Target, a CAP domain-containing protein from Qipengyuania: MSDRQASHILALHNREREALGLPKLKWNRALEREAKQWGHELASMGRLQHADNAVRNGTGENLWMGTAGQWPVETMVNMFIDEKRHYRHGNFPEISRTGRWADVAHYTQVIWRDTQEVGCSVVNDHGWDVLVCRYWPAGNVWGRKAY

Starting design, a 75-residue minibinder: DDELDEEEMLELARVFKALMYGSPKERQKLIKEFLKKTKSPKVRKVLKKMQKKIDDANGEIDKYELFIIFGFLFV

The site has two adjoining parts. One is a helical face that includes the target's N78, M79, D82 and E83, and the binder lays its first helix against it. The other is a strand running through the target's L63, W64 and M65, which pairs with a short strand at the binder's C-terminus, just past its fourth helix.

Every structure and outcome here is computed rather than measured, with the effect of each swap inferred from how a structure prediction model rates the interface. Each candidate is compared with the parent sequence, the best design so far, and replaces it only if favored.

## Two swaps in the first helix

What does L10Q/K17I do to the starting design? The calculation strongly disfavors it, and no reliable binding pose emerges. In the parent, L10 rests against the target's N78, M79 and D82, while K17 forms a salt bridge with the target's E83 and a hydrogen bond to its D103 backbone. Glutamine makes a nonpolar contact polar, and isoleucine cannot supply lysine's charge. Either could be responsible.

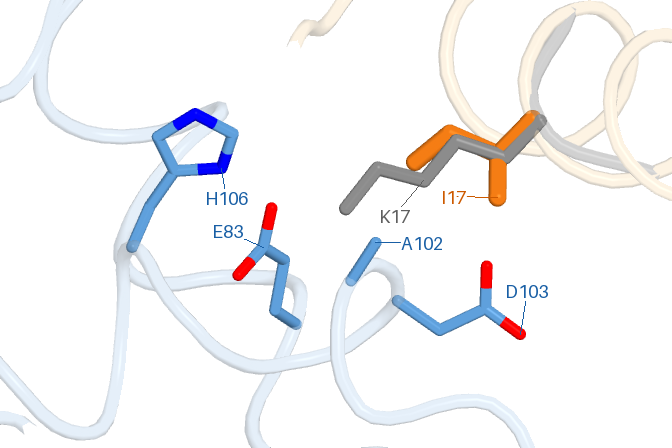
K17I overlaid on the parent's pose near the target's E83, D103 and H106, with the old side chain in gray, the new one in orange and target residues in blue. Dashes in these pictures mark polar contacts in a single prediction; the text counts only contacts that most of the models share.

## Amides at 10 and 74

How does L10N/F74Q fare? It is heavily disfavored, and the model cannot place the binder with confidence. F74, on the binder's strand, normally lies against the target's W64, M79 and H106. Both swaps put amides where hydrophobic side chains were, which probably suits these surfaces poorly, though their effects cannot be separated.

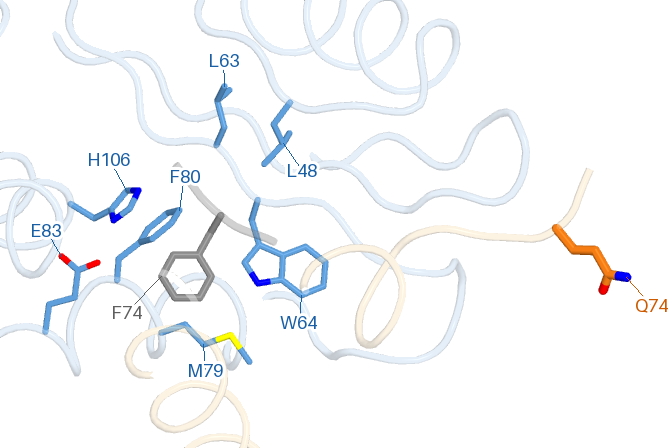
F74Q superimposed on the parent's pose, near the target's W64, M79, F80 and H106.

## Exchanging two phenylalanines

What about F67M/F74L? This pair is also strongly disfavored, leaving the pose uncertain. F67, in the binder's fourth helix, had leaned on the target's M65 and W128, and F74 on its W64, M79 and H106. Both replacements remain hydrophobic but give up an aromatic ring. With no dependable structure to inspect, the cause is unclear.

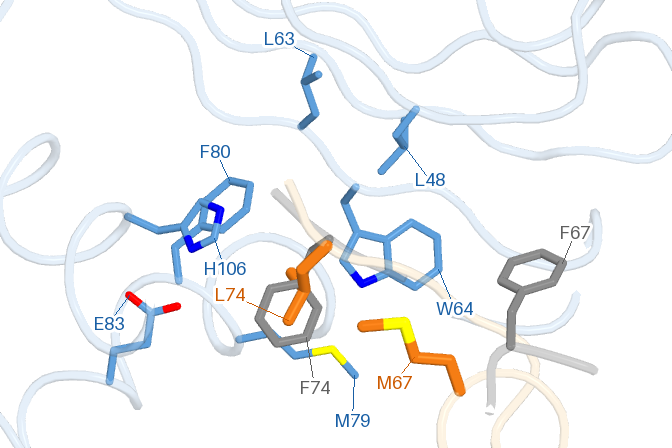
F74L in the F67M/F74L candidate, with the target's W64, M79, F80 and H106.

## Histidine at 21

How does the calculation respond to Y21H? It disfavors the swap by a wide margin and finds no convincing pose. Y21, in the binder's first helix, sits against the target's R100 and A102. Histidine's smaller, more polar ring may cover that patch less well.

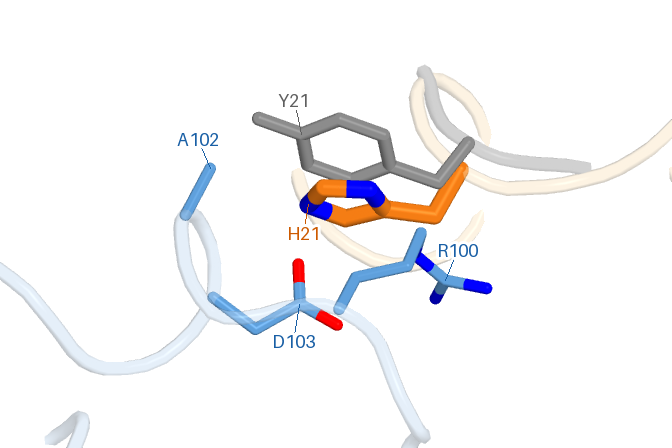
Y21H laid onto the parent's pose beside the target's R100, A102 and D103.

## Alanine at 10

What happens with L10A alone? It is strongly disfavored, again without a trustworthy pose. A methyl group has little of leucine's reach toward the target's N78, M79 and D82. Together with the glutamine and asparagine candidates, this suggests that the position needs a sizeable nonpolar side chain.

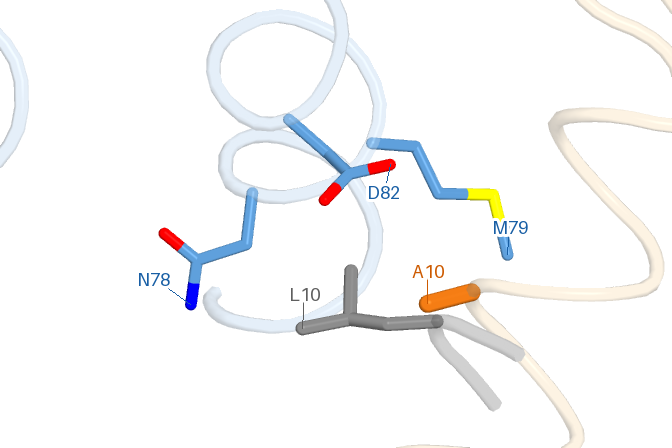
L10A with the target's N78, M79 and D82.

## Positions 63 and 74

Where does K63Q/F74L leave the design? The calculation favors it, and it becomes the parent sequence. L74 keeps phenylalanine's contacts with the target's W64, M79 and H106 and also reaches F80, perhaps because a branched side chain fits this hydrophobic pocket well. In the fourth helix, K63 had no consistent partner, whereas Q63 grazes the target's L48. Elsewhere, the binder's E6 gains a hydrogen bond to the target's T75, and K17 gains one to the target's M79 backbone.

Neither swap can take the credit alone, but leucine at 74 is evidently acceptable in this setting.

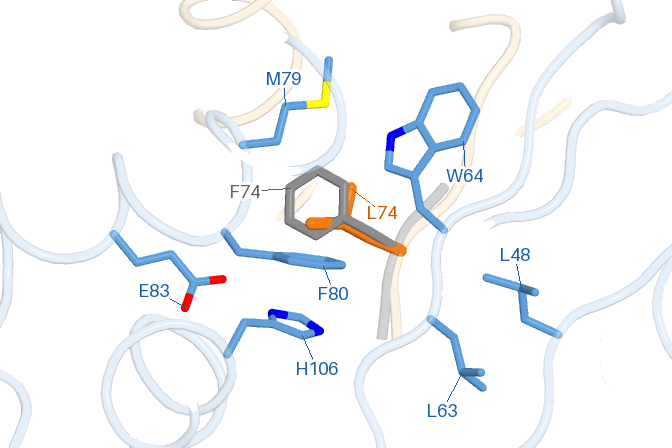
F74L among the target's W64, M79, F80 and H106.

## Proline at 67

What is the effect of F67P? It is sharply disfavored. The binder shifts on the target, and P67 only brushes the target's T67 where phenylalanine had engaged M65 and W128. The new hydrogen bonds from the binder's E6 and K17 disappear too. Proline has little reach and no backbone NH to donate within a helix, so both lost packing and local distortion are plausible causes.

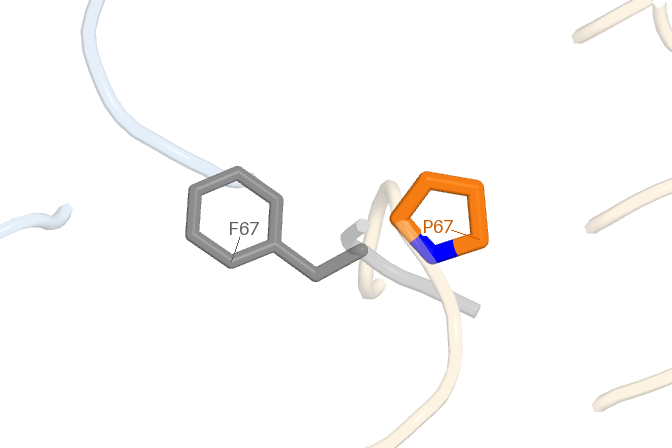
F67P, with the parent binder laid onto the new pose and no target residue near enough to draw.

## Valine at 73

How does L73V compare? This swap is favored and carried forward. Like leucine, V73 touches the target's L48 and pairs with the backbone of its M65, and it now packs against M65 as well. Valine branches at its beta carbon, a shape that suits strands, so it may steady the binder's strand while fitting closely against the target's.

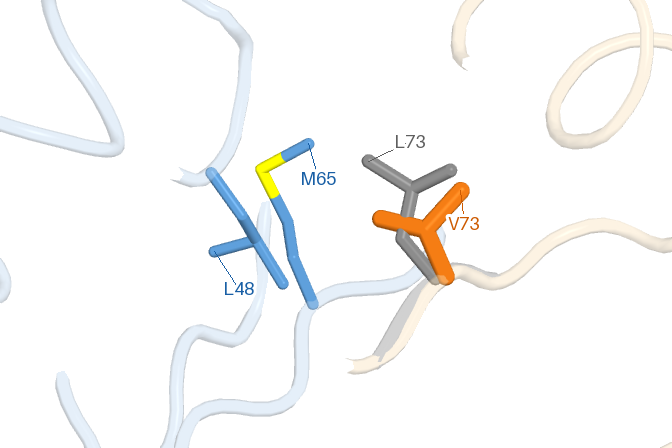
L73V beside the target's L48 and M65.

## Methionine at 72

What does F72M do? The calculation comes out strongly against it, with no well-defined pose. F72, on the binder's strand, nestles against the target's W64, W71 and M79. A flat, rigid ring is a natural partner for tryptophans, and a flexible methionine probably cannot fill the same space as well.

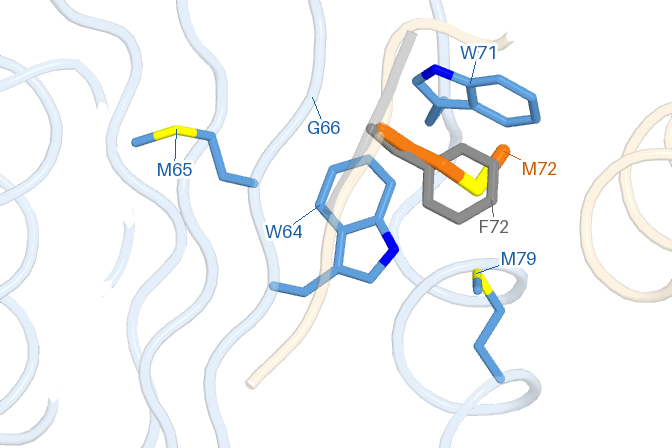
F72M with the target's W64, W71 and M79.

## Isoleucine at 75

What comes of V75I, at the binder's last residue? It is favored and joins the parent sequence. I75 retains valine's packing against the target's L48, H50 and L63, along with its backbone hydrogen bonds to L63 and H106, and extends to the target's Q49. The binder's Q63 also picks up the target's R47. The likely advantage is a little more hydrophobic reach with the same beta branching.

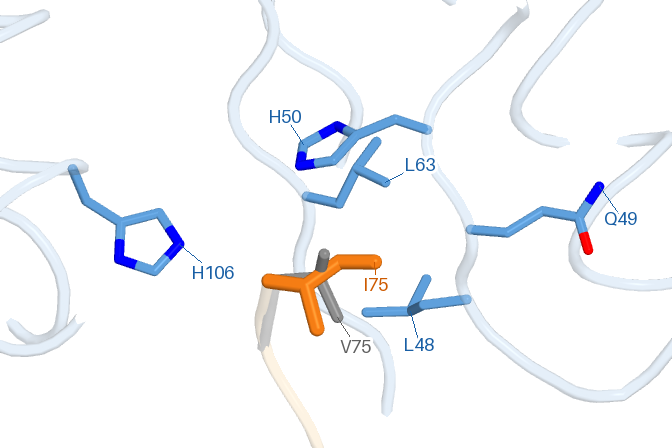
V75I among the target's L48, Q49, H50, L63 and H106.

## Tryptophan at 70

How is F70W received? It is strongly disfavored. Old and new rings alike, at the end of the binder's fourth helix, make only glancing contact with the target's W71, so direct contacts explain little. Nearby, the binder's Q63 loses its contact with the target's R47 and a hydrogen bond to the L48 backbone, although the first helix gains some packing. The larger ring may disturb how the fourth helix sits.

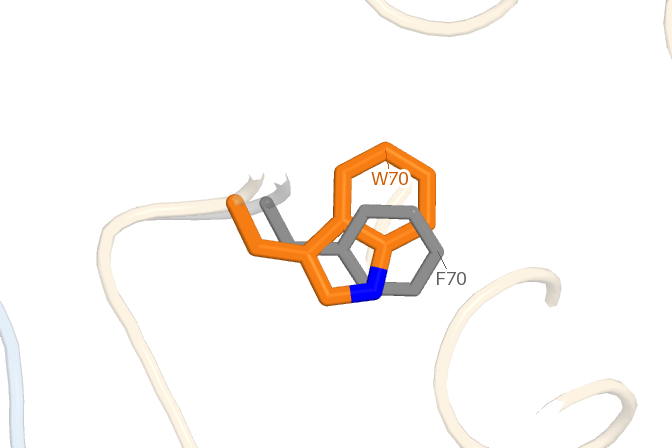
F70W, with no target residue close enough to be shown.

## Proline at 71

What follows from G71P? The swap is heavily disfavored, and the predicted pose becomes unreliable. G71 links the binder's fourth helix to its strand and makes a backbone hydrogen bond with the target's T67. Proline removes the backbone NH and forbids many conformations open to glycine, either of which could upset this junction.

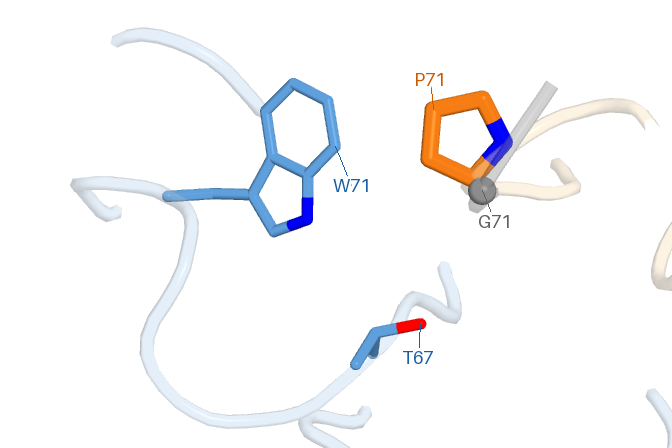
G71P near the target's T67 and W71.

## Leucine at 72

How does F72L turn out? The calculation disfavors it by a large margin. L72 still touches the target's W71 but loses W64 and M79. As with methionine, being hydrophobic seems insufficient here, and phenylalanine's ring is probably what lets one side chain span these partners.

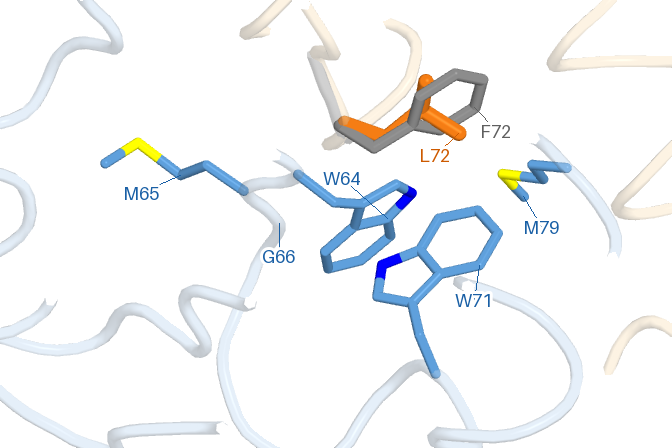
F72L with the target's W64, W71 and M79.

## Alanine at 74

What does L74A do to the parent? It is strongly disfavored. By now L74 packs against the target's W64, F80 and H106, and alanine keeps only W64. Since the pocket has accommodated both phenylalanine and leucine, the likely problem is the space that a methyl group leaves empty.

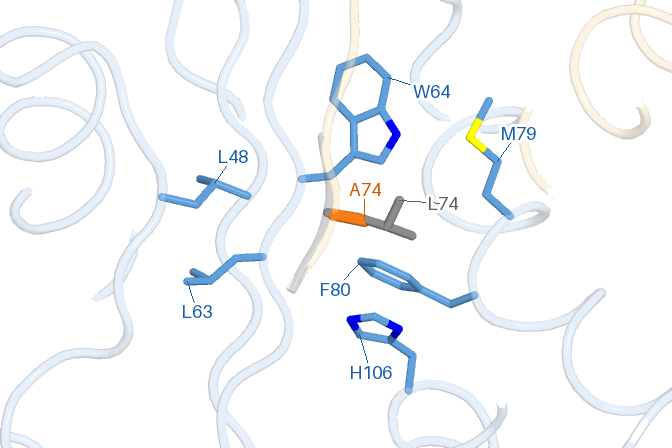
L74A near the target's W64, F80 and H106.

## Phenylalanine at 21

Does Y21F change anything? The calculation is essentially indifferent, so the parent keeps Y21. Both rings rest on the target's A102. The hydroxyl therefore appears dispensable, and the earlier histidine result suggests that the larger, less polar ring is what counts.

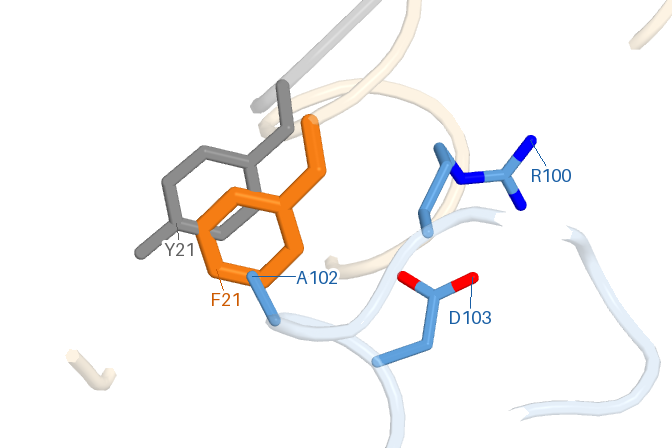
Y21F beside the target's R100, A102 and D103.

## Positions 67 and 72

What is the verdict on F67A/F72W? The pair is strongly disfavored, and no credible pose is found. Alanine removes the ring that, in the current parent, lies against the target's G66 and W128. Tryptophan adds bulk where F72 meets the target's W64, W71 and M79. A gap at one position or crowding at the other could account for the result, and this candidate cannot distinguish them.

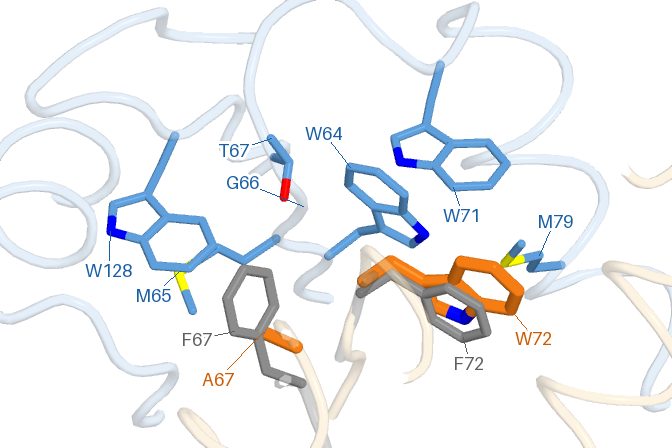
F67A/F72W with the target's W64, G66, W71, M79 and W128.

## Leucine at 75

Where does I75L land? It is disfavored, and by a lot. L75 touches the same target residues, L48, Q49, H50 and L63, and makes the same backbone hydrogen bonds, so the contacts do not explain the drop. One possibility is that leucine lacks the beta branching shared by valine and isoleucine, which would echo the preference at position 73.

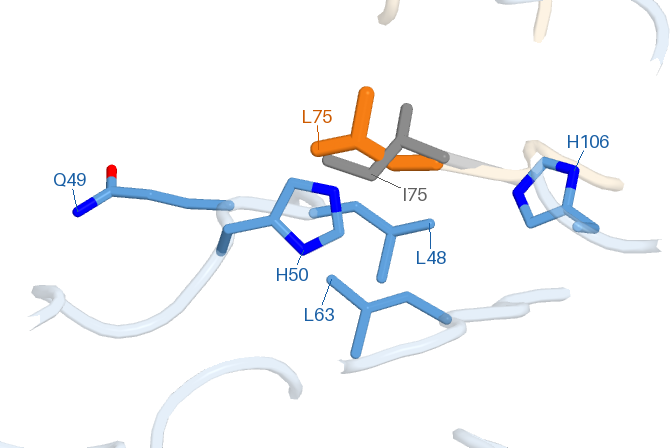
I75L among the target's L48, Q49, H50, L63 and H106.

## Two swaps in the fourth helix

How does Y64E/F67M perform? The calculation favors it, making it the new parent sequence. M67 keeps the contact with the target's W128 and trades G66 for M65, a nonpolar surface to which a flexible methionine may adapt well. Neither tyrosine nor glutamate at binder position 64 has a lasting target contact. The binder's G71 also gains a backbone hydrogen bond to the target's W71, though that bond appeared in disfavored candidates too.

The gain cannot be assigned to either swap. Notably, this design contains both F67M and F74L, the pair that was strongly disfavored in the starting design, so the surrounding sequence appears to matter.

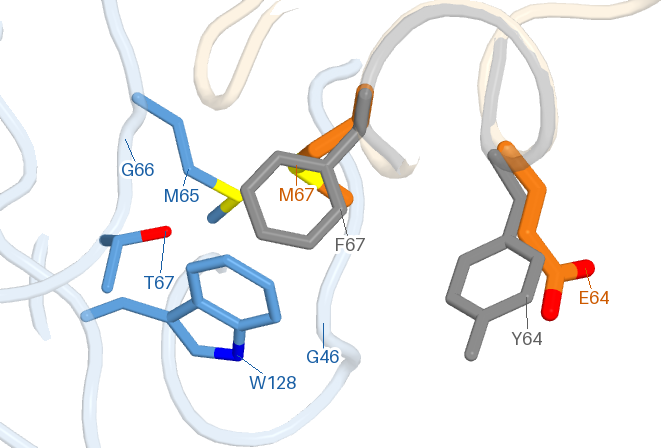
Y64E/F67M near the target's G46, M65, G66 and W128.

## What this target wants

The best design overall carries K63Q/Y64E/F67M/L73V/F74L/V75I. The calculation favors it strongly over the start and predicts its interface with confidence.

Its sequence: DDELDEEEMLELARVFKALMYGSPKERQKLIKEFLKKTKSPKVRKVLKKMQKKIDDANGEIDQEELMIIFGFVLI

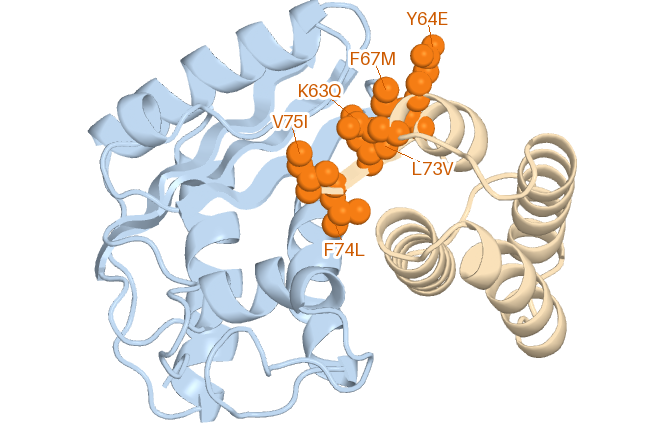
The final complex, with the target in pale blue, the binder in pale orange and side chains that differ from the start as orange spheres.

The predictions favor a hydrophobic binder strand paired with the target's L63 to M65, with a particular shape at each position. Binder position 72 does best with phenylalanine against the target's W64, W71 and M79. Position 74 needs enough nonpolar bulk, such as leucine, to reach the target's F80 and H106. Positions 73 and 75 prefer beta-branched side chains, valine and isoleucine respectively, beside the target's L48.

Leading into the strand, the predictions favor keeping the binder's G71 and F70, with methionine or phenylalanine at 67 against the target's W128. Q63 and E64 belong to the best design, but neither was tested alone. In the first helix, the predictions favor leucine at 10 against the target's M79, and tyrosine or phenylalanine at 21 against its A102. The binder's R14 and K17 keep their modelled salt bridges with the target's D82 and E83, though their individual contributions were never isolated.

The swaps to avoid, by these calculations, are alanine at 10 or 74, proline at 67 or 71, histidine at 21, tryptophan at 70, methionine or leucine at 72, and leucine at 75. Amides at 10 and 74 also look unpromising, although they were tried only in combinations.